Designing a helical minibinder against a HypC/HybG/HupF chaperone

The surface this binder covers is largely hydrophobic, made up of the target's amino-terminal loop, several strands and one face of a helix, with charged side chains along its edge. The target is a bacterial hydrogenase formation chaperone of the HypC/HybG/HupF family, and the binder is an 87-residue helical miniprotein. Every structure and every verdict on binding here comes from computation, not measurement.

Target sequence: MCLGVPGCIESISEEDSLTRMGKVGFGGISCEVSLAYVPEARVGDYVLVHVGFALQVVDQNEAQRILEEIGKIEDLMQDDNGKLRPSPPLENPL

Starting binder: SGAAARARREMRREVRKMRRMRRKLIRRYREAGIPEDENVRMSQELIDMAEDPGLSHDTKLILSLMVKTLFALMLRKIRAAEAAAAQ

The predicted pose of the binder on its target:
């Protein structure tokens, strides 16, 4: 399976098959993405996005699960300040 | 110029956070007995690309999301190995 980030097609701005382009949302940001490799994809579909390209249509539930996991990673990253924290007794280290 | 400068500083902070998280996950790989794999190598490559000043902001945002996807995969592998060791 190719590495990619799932996102939801929000709009399709260019319909020509070779230059097909769309706006794809990733839960908080949106990026313009080539849809030339997924001619069957429509607004509301979830697609795996590699740098600049959508590669395949994916299952909505699987896409949402992956996006939830990315959110959990982002939460874990927020606690990284590079210093020892004064820990209350109940806090567990990662 | 002000907005662009803020965006560059925010991305440098994000790259630092990603490098720190990557180090934590590699340490947990080692502790769980997991040899370094394609996720480890690819995360380094993607983080390095996200620091490239020649890439657009949107490209860097997608790269950061790809890194976080790799981190989720690494963490899943760590948890599976820890569960197997605990039985």
């Amino acid at each position: 399976m190719c590495l990619g980030v799932p996102g939801c097609i929000e709009s399709i701005s260019e319909e020509d098959s070779l230059t097909r382009m769309g706006k794809v949302g990733f839960g908080g940001i949106s990026c313009e993405v080539s849809l030339a490799y997924v001619p069957e994809a429509r607004v509301g579909d979830y697609v795996l996005v590699h740098v600049g390209f959508a590669l395949q249509v994916v299952d909505q539930n699987e896409a949402q699960r992956i996006l939830e996991e990315i959110g959990k990673i982002e939460d874990l990253m927020q606690d990284d300040n590079g210093k020892l924290r004064p820990s209350p007794p109940l806090e567990n280290p990662l | 110029s002000g907005a662009a400068a803020r965006a560059r500083r925010e991305m440098r902070r994000e790259v630092r956070k990603m490098r720190r998280m990557r180090r934590k996950l590699i340490r947990r790989y080692r502790e769980a007995g997991i040899p370094e794999d394609e996720n480890v190598r690819m995360s380094q490559e993607l983080i390095d690309m996200a620091e490239d000043p020649g890439l657009s902001h949107d490209t860097k945002l997608i790269l950061s999301l790809m890194v976080k996807t790799l981190f989720a995969l690494m963490l899943r592998k760590i948890r599976a190995a820890e569960a197997a060791a605990a039985q």

At the outset, the binder's third helix supplies most of the interface, while its first helix leans on the target's Leu76 and Met77. Each mutant is built from, and compared with, the best design so far, called the incumbent.

What does M21F+L61Q do to the starting binder?

Prediction: affinity rises, and this mutant becomes the incumbent. In the first helix, Phe21 keeps methionine's contacts with the target's Leu76 and Met77 and also reaches Ile73. In the third, Gln61 rests against the target's Ile29, as leucine did. The broad ring plausibly covers the hydrophobic target helix better, although neither mutation is tested alone.

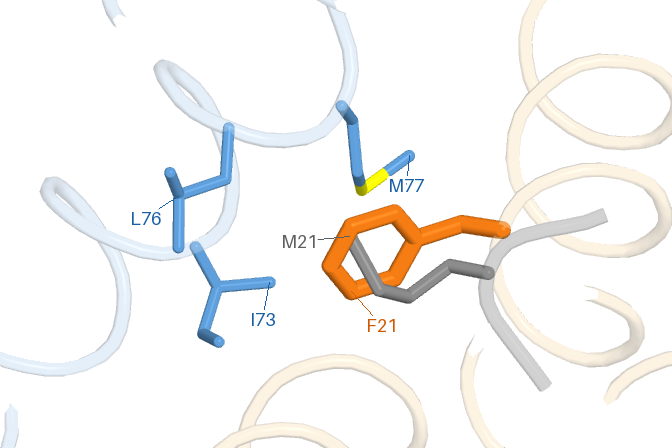
M21F beside the target's Ile73, Leu76 and Met77, with the old side chain gray, the new one orange and target residues blue. Only one of the repeated predictions is pictured each time, with dashes for its possible hydrogen bonds; some don't hold up in repeat predictions, and the text doesn't count them.

How does K24H+I62M compare?

Prediction: affinity is about the same, and the incumbent stays. His24 gives up lysine's salt bridge to the target's Asp80. Met62, in the third helix, trades the target's Cys31 for Val5, Phe26 and Val49. Losses and gains may cancel, or both may matter little.

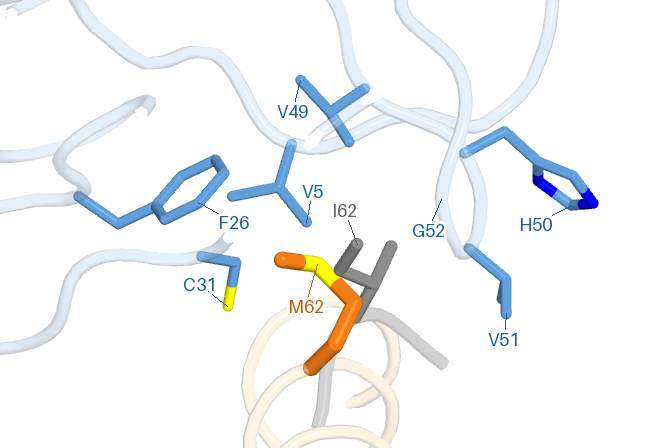
I62M among the target's Val5, Phe26, Cys31 and Val49 to Gly52.

What happens with L73Q, in the third helix?

Prediction: the modelled interface improves, and the mutation is carried forward. Neither leucine nor glutamine makes lasting contact with the target here. Elsewhere, the binder's Thr59 now meets the target's Val51, and its Thr69 meets Ile70. The effect seems indirect, and the contacts do not reveal its cause.

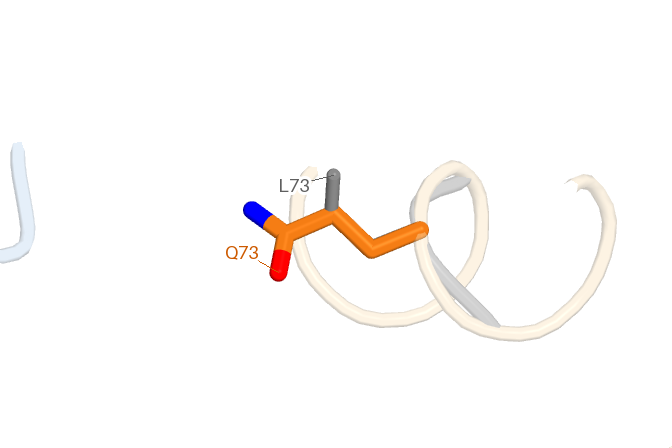
L73Q with the old binder overlaid on the new pose and no target residue near enough to draw.

What about L65A+L75H, both in the third helix?

Prediction: affinity falls. Leu65 spans the target's Val5, Phe26 and Ile29, whereas alanine reaches only Val5, probably leaving this hydrophobic patch underfilled. His75 settles against the target's Leu76, which leucine only grazed. The binder also moves on the target, so blame is hard to assign.

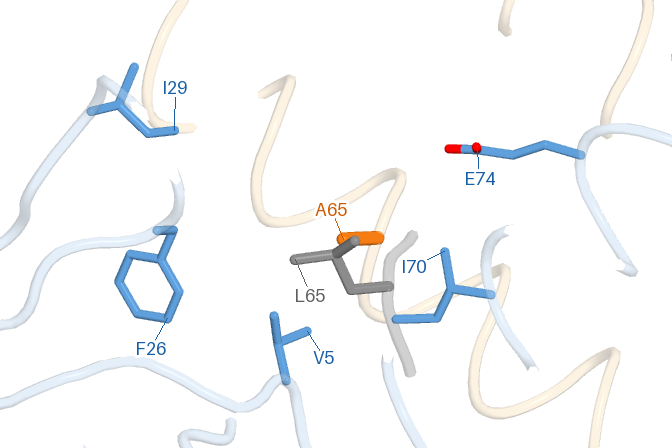
L65A with the target's Val5, Phe26, Ile29, Ile70 and Glu74.

How does the third helix respond to D58S+K68I?

Prediction: the modelled interface deteriorates sharply, and the binder cannot be placed reliably. In the incumbent, Asp58 touches the target's Cys31 and hydrogen-bonds to the backbone of Glu32. Lys68 lies along the target's Ile70, Ile73 and Met77 and forms a salt bridge with Glu74. Isoleucine cannot make that bridge, and serine is shorter than aspartate, so either change could be responsible.

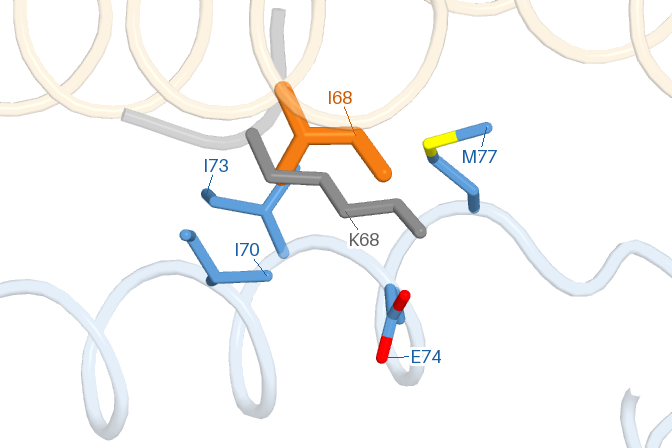
K68I with the target's Ile70, Ile73, Glu74 and Met77.

What comes of M66E+T69V, midway along the same helix?

Prediction: affinity is much higher, and this mutant takes over as incumbent. Met66 lay against the target's Leu3 and Val5. Glu66 sits by Gly4, Val5 and His50, hydrogen-bonding to His50 and the backbone of Val51. Val69 keeps threonine's contact with the target's Ile70 and adds Val5. Both changes make chemical sense: a carboxylate finds polar partners, and a methyl replaces a hydroxyl among hydrophobic neighbours. Their separate shares are unknown.

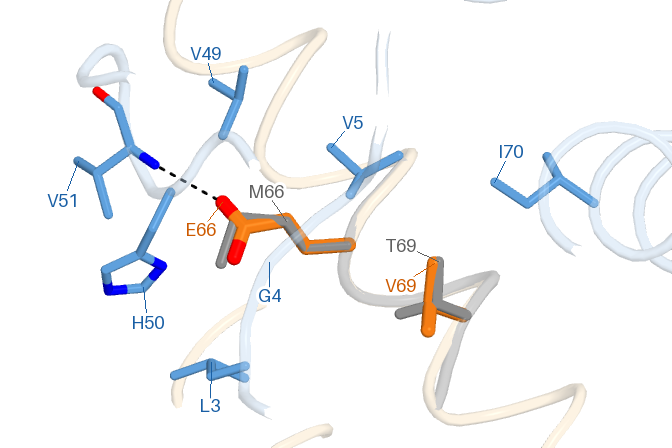
M66E+T69V near the target's Leu3 to Val5, Val49 to Val51 and Ile70, with the old binder overlaid on the new pose.

What is the effect of K68R?

Prediction: affinity holds roughly steady, so lysine stays. Arginine preserves the salt bridge to the target's Glu74 and the contacts with Ile70, Ile73 and Met77. Either long, positive side chain appears to serve.

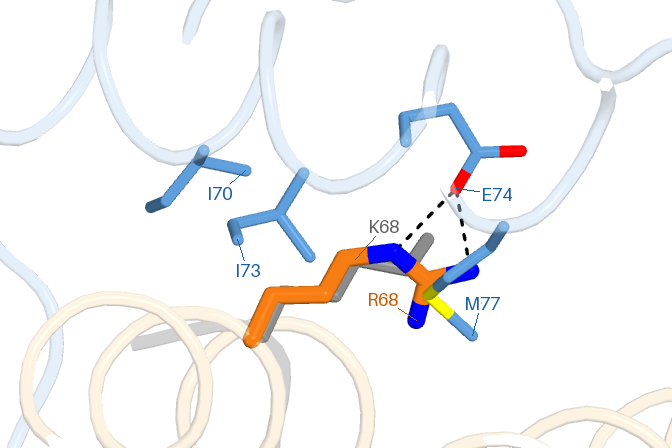
K68R beside the target's Ile70, Ile73, Glu74 and Met77.

And K17R+R28E, in the first helix?

Prediction: the modelled interface is essentially as good as before, and neither mutation is kept. Arg17, like lysine, only brushes the target's Met77. Residue 28 stays against the target's Leu84 despite its reversed charge, suggesting that charge matters little there.

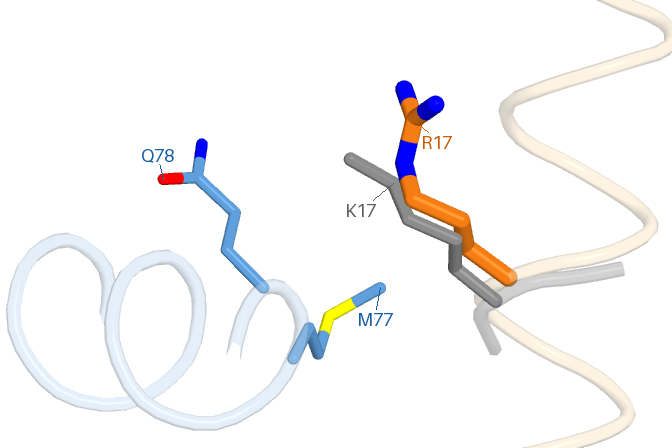
K17R near the target's Met77 and Gln78.

Where does L63H+V69I lead?

Prediction: the pair is expected to hurt. His63 sits more firmly against the target's Val51 than leucine did, and Ile69 adds the target's Ile66 to valine's contacts. However, the binder's Asp58 loses its hold on the target's Cys31 and Glu32. The extra bulk may disturb how the third helix is seated.

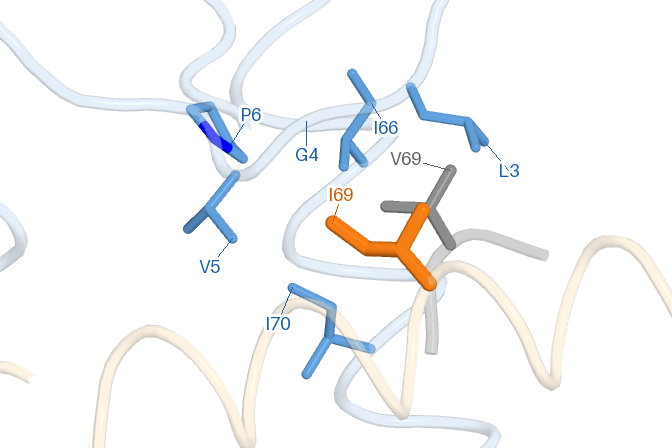
V69I among the target's Leu3 to Pro6, Ile66 and Ile70.

How does I62L+A72V fare?

Prediction: affinity is lower. Ile62 now lies among the target's Phe26, Cys31 and Val49, while leucine keeps Phe26 and exchanges the others for Val5. Val72 adds the target's Glu69 to alanine's contact with Ile73. The binder's Asp58 again loses its hydrogen bond. Altered branching at 62 or added bulk at 72 could be the cause.

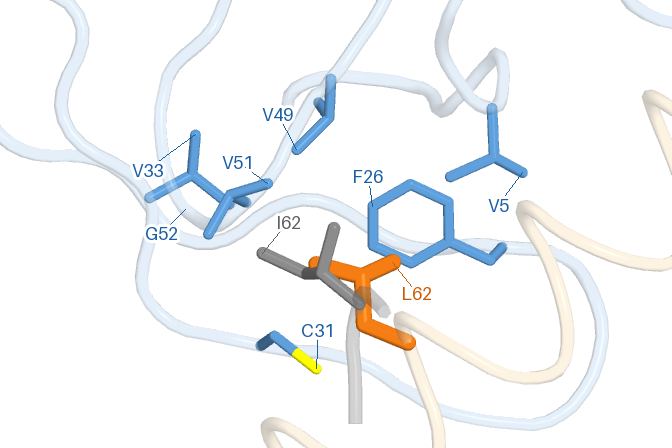
I62L with target residues including Val5, Phe26, Cys31 and Val49.

What does E14H+A72D change?

Prediction: the modelled interface deteriorates. In the first helix, His14 merely skims the target's Met77, as glutamate did. Asp72 places a negative charge against the target's Ile73 and close to Glu69, and the binder repositions. Repulsion from that glutamate is a likely contributor.

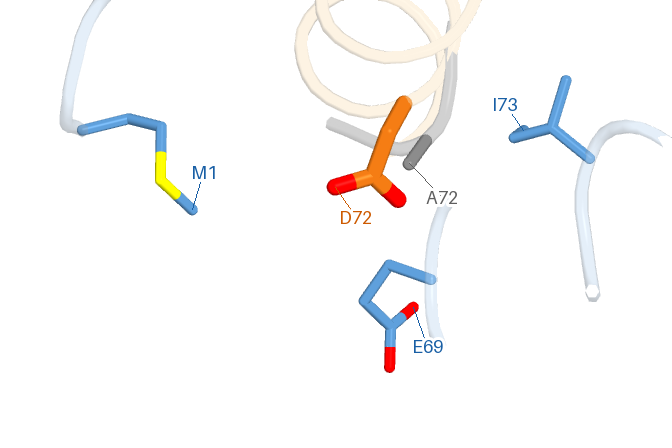
A72D beside the target's Met1, Glu69 and Ile73.

What follows from L46M+E66N?

Prediction: affinity drops. Residue 46, in the second helix, remains at the fringe of the target's Leu3 and His50. Asn66 still touches the target's Gly4 and Val5 but loses the hydrogen bonds to His50 and Val51, probably because it is too short.

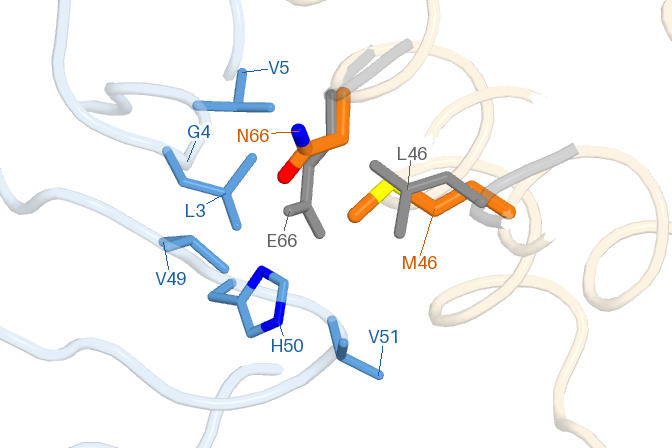
L46M+E66N near the target's Leu3 to Val5 and Val49 to Val51.

How does the binder respond to D58Y+K68Q?

Prediction: affinity falls steeply. Tyr58 keeps contact with the target's Cys31 but loses the backbone hydrogen bond to Glu32. Gln68 retains the hydrophobic contacts along the target helix, yet offers Glu74 only a neutral hydrogen bond. Alongside D58S+K68I and K68R, this suggests that Asp58, a positive charge at 68, or both are important.

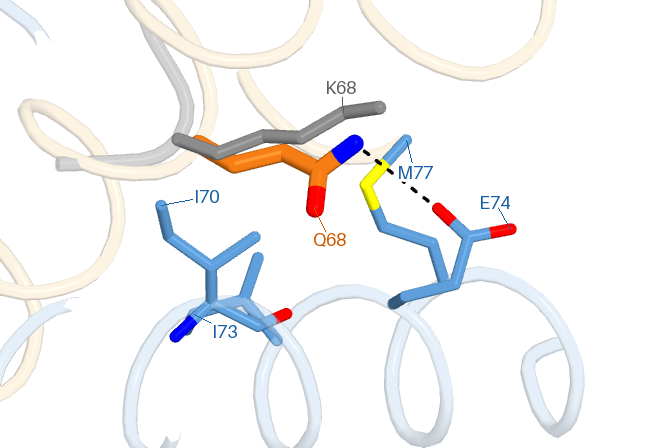
K68Q with the target's Ile70, Ile73, Glu74 and Met77.

What does E66Q+V69F bring?

Prediction: these mutations are expected to hurt. Gln66 preserves the hydrogen bonds to the target's His50 and Val51, though without a charge. Phe69 keeps the target's Ile70 but swaps Val5 for Ile66. The ring may be too large, or the carboxylate may supply something an amide cannot.

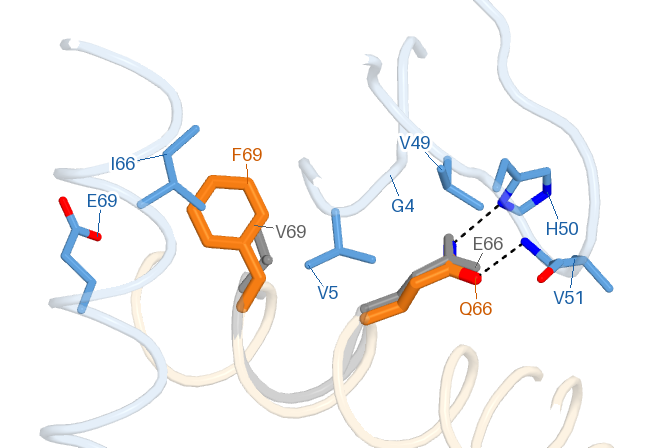
E66Q+V69F with target residues including Val5, His50, Val51 and Ile66.

What about K24Q+I62W?

Prediction: the mutant's affinity is lower. Gln24 loses the contacts that lysine now makes with the target's Asn81 and Gly82. Trp62 extends isoleucine's footprint to the target's Val5, Gly25 and Ile29, but the binder's Asp58 comes away from Cys31 and Glu32. The large ring may be prying that end of the helix loose.

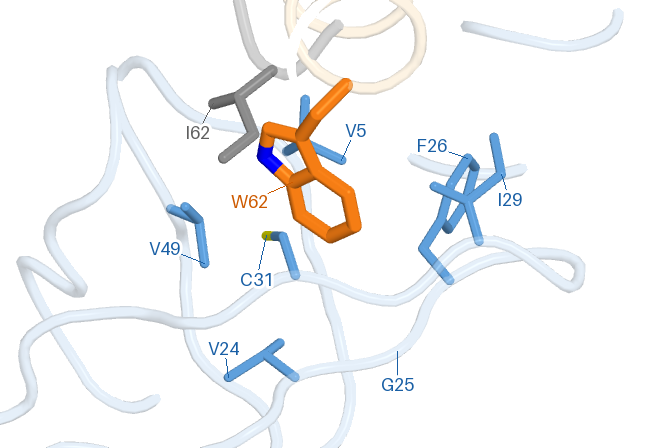
I62W among the target's Val5, Val24 to Phe26, Ile29, Cys31 and Val49.

How does L65F+E66L compare with the incumbent?

Prediction: the modelled interface deteriorates badly. Phe65 adds the target's Ile70 to leucine's contacts. Leu66 touches the target's Leu3, Gly4 and Val5, but its side chain cannot hydrogen-bond to His50 or Val51. Losing that polar anchor probably matters, and crowding by the ring may add to it.

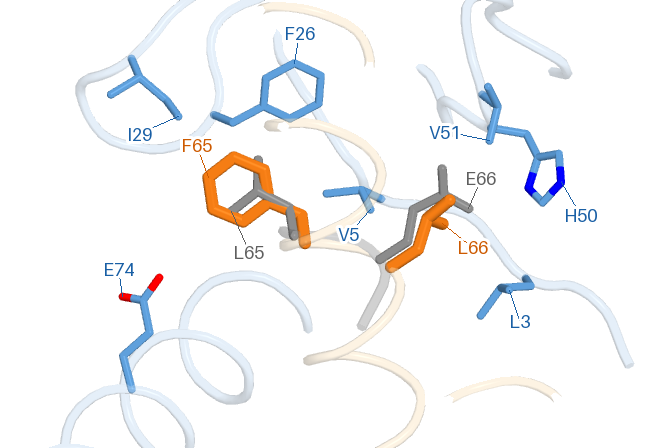
L65F+E66L with target residues including Val5, Phe26, Ile29, His50 and Val51.

What does L65I do?

Prediction: affinity falls. Isoleucine keeps the target's Val5, Phe26 and Ile29 and even adds Ile70, so lost contacts do not explain the result. Its branch next to the backbone may suit the helix or the patch less well than leucine's shape does.

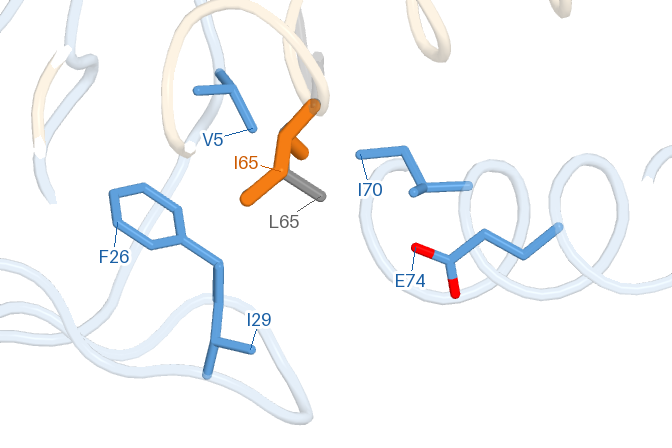
L65I with the target's Val5, Phe26, Ile29, Ile70 and Glu74.

The best design overall carries M21F+L61Q+M66E+T69V+L73Q. Its modelled interface is confident, and its predicted affinity is far above that of the starting binder.

Final binder: SGAAARARREMRREVRKMRRFRRKLIRRYREAGIPEDENVRMSQELIDMAEDPGLSHDTKQILSLEVKVLFAQMLRKIRAAEAAAAQ

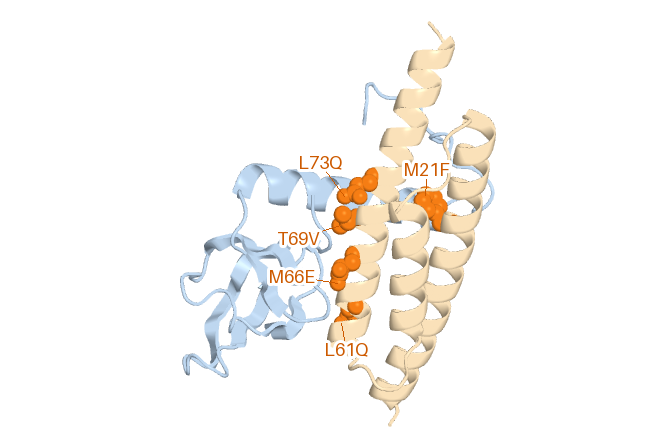
The whole final complex, with the target pale blue, the binder pale orange and the changed side chains as orange spheres.

For this target, the predictions favor a third helix that combines well-fitted hydrophobic side chains with specific polar contacts. Binder position 65 prefers leucine against the target's Val5, Phe26 and Ile29. Medium-sized residues suit its neighbours: isoleucine, or perhaps methionine, at 62 and valine at 69. The favored polar contacts are Glu66 to the target's His50 and Val51 backbone, Asp58 to the Glu32 backbone, and lysine or arginine at 68 to Glu74. Phenylalanine at binder position 21 covers the target's Ile73, Leu76 and Met77, with alanine at 72 also against Ile73. Glutamine at binder position 73 is expected to help indirectly.

The predictions disfavor a negative charge at binder position 72, large rings at 62, 65 or 69, a short or hydrophobic residue at 66, and replacing Asp58 while neutralizing Lys68. These warnings rest on paired mutations, so individual effects remain uncertain. Touching more of the target does not by itself raise predicted affinity, and the better designs match side-chain shape and polarity to each patch.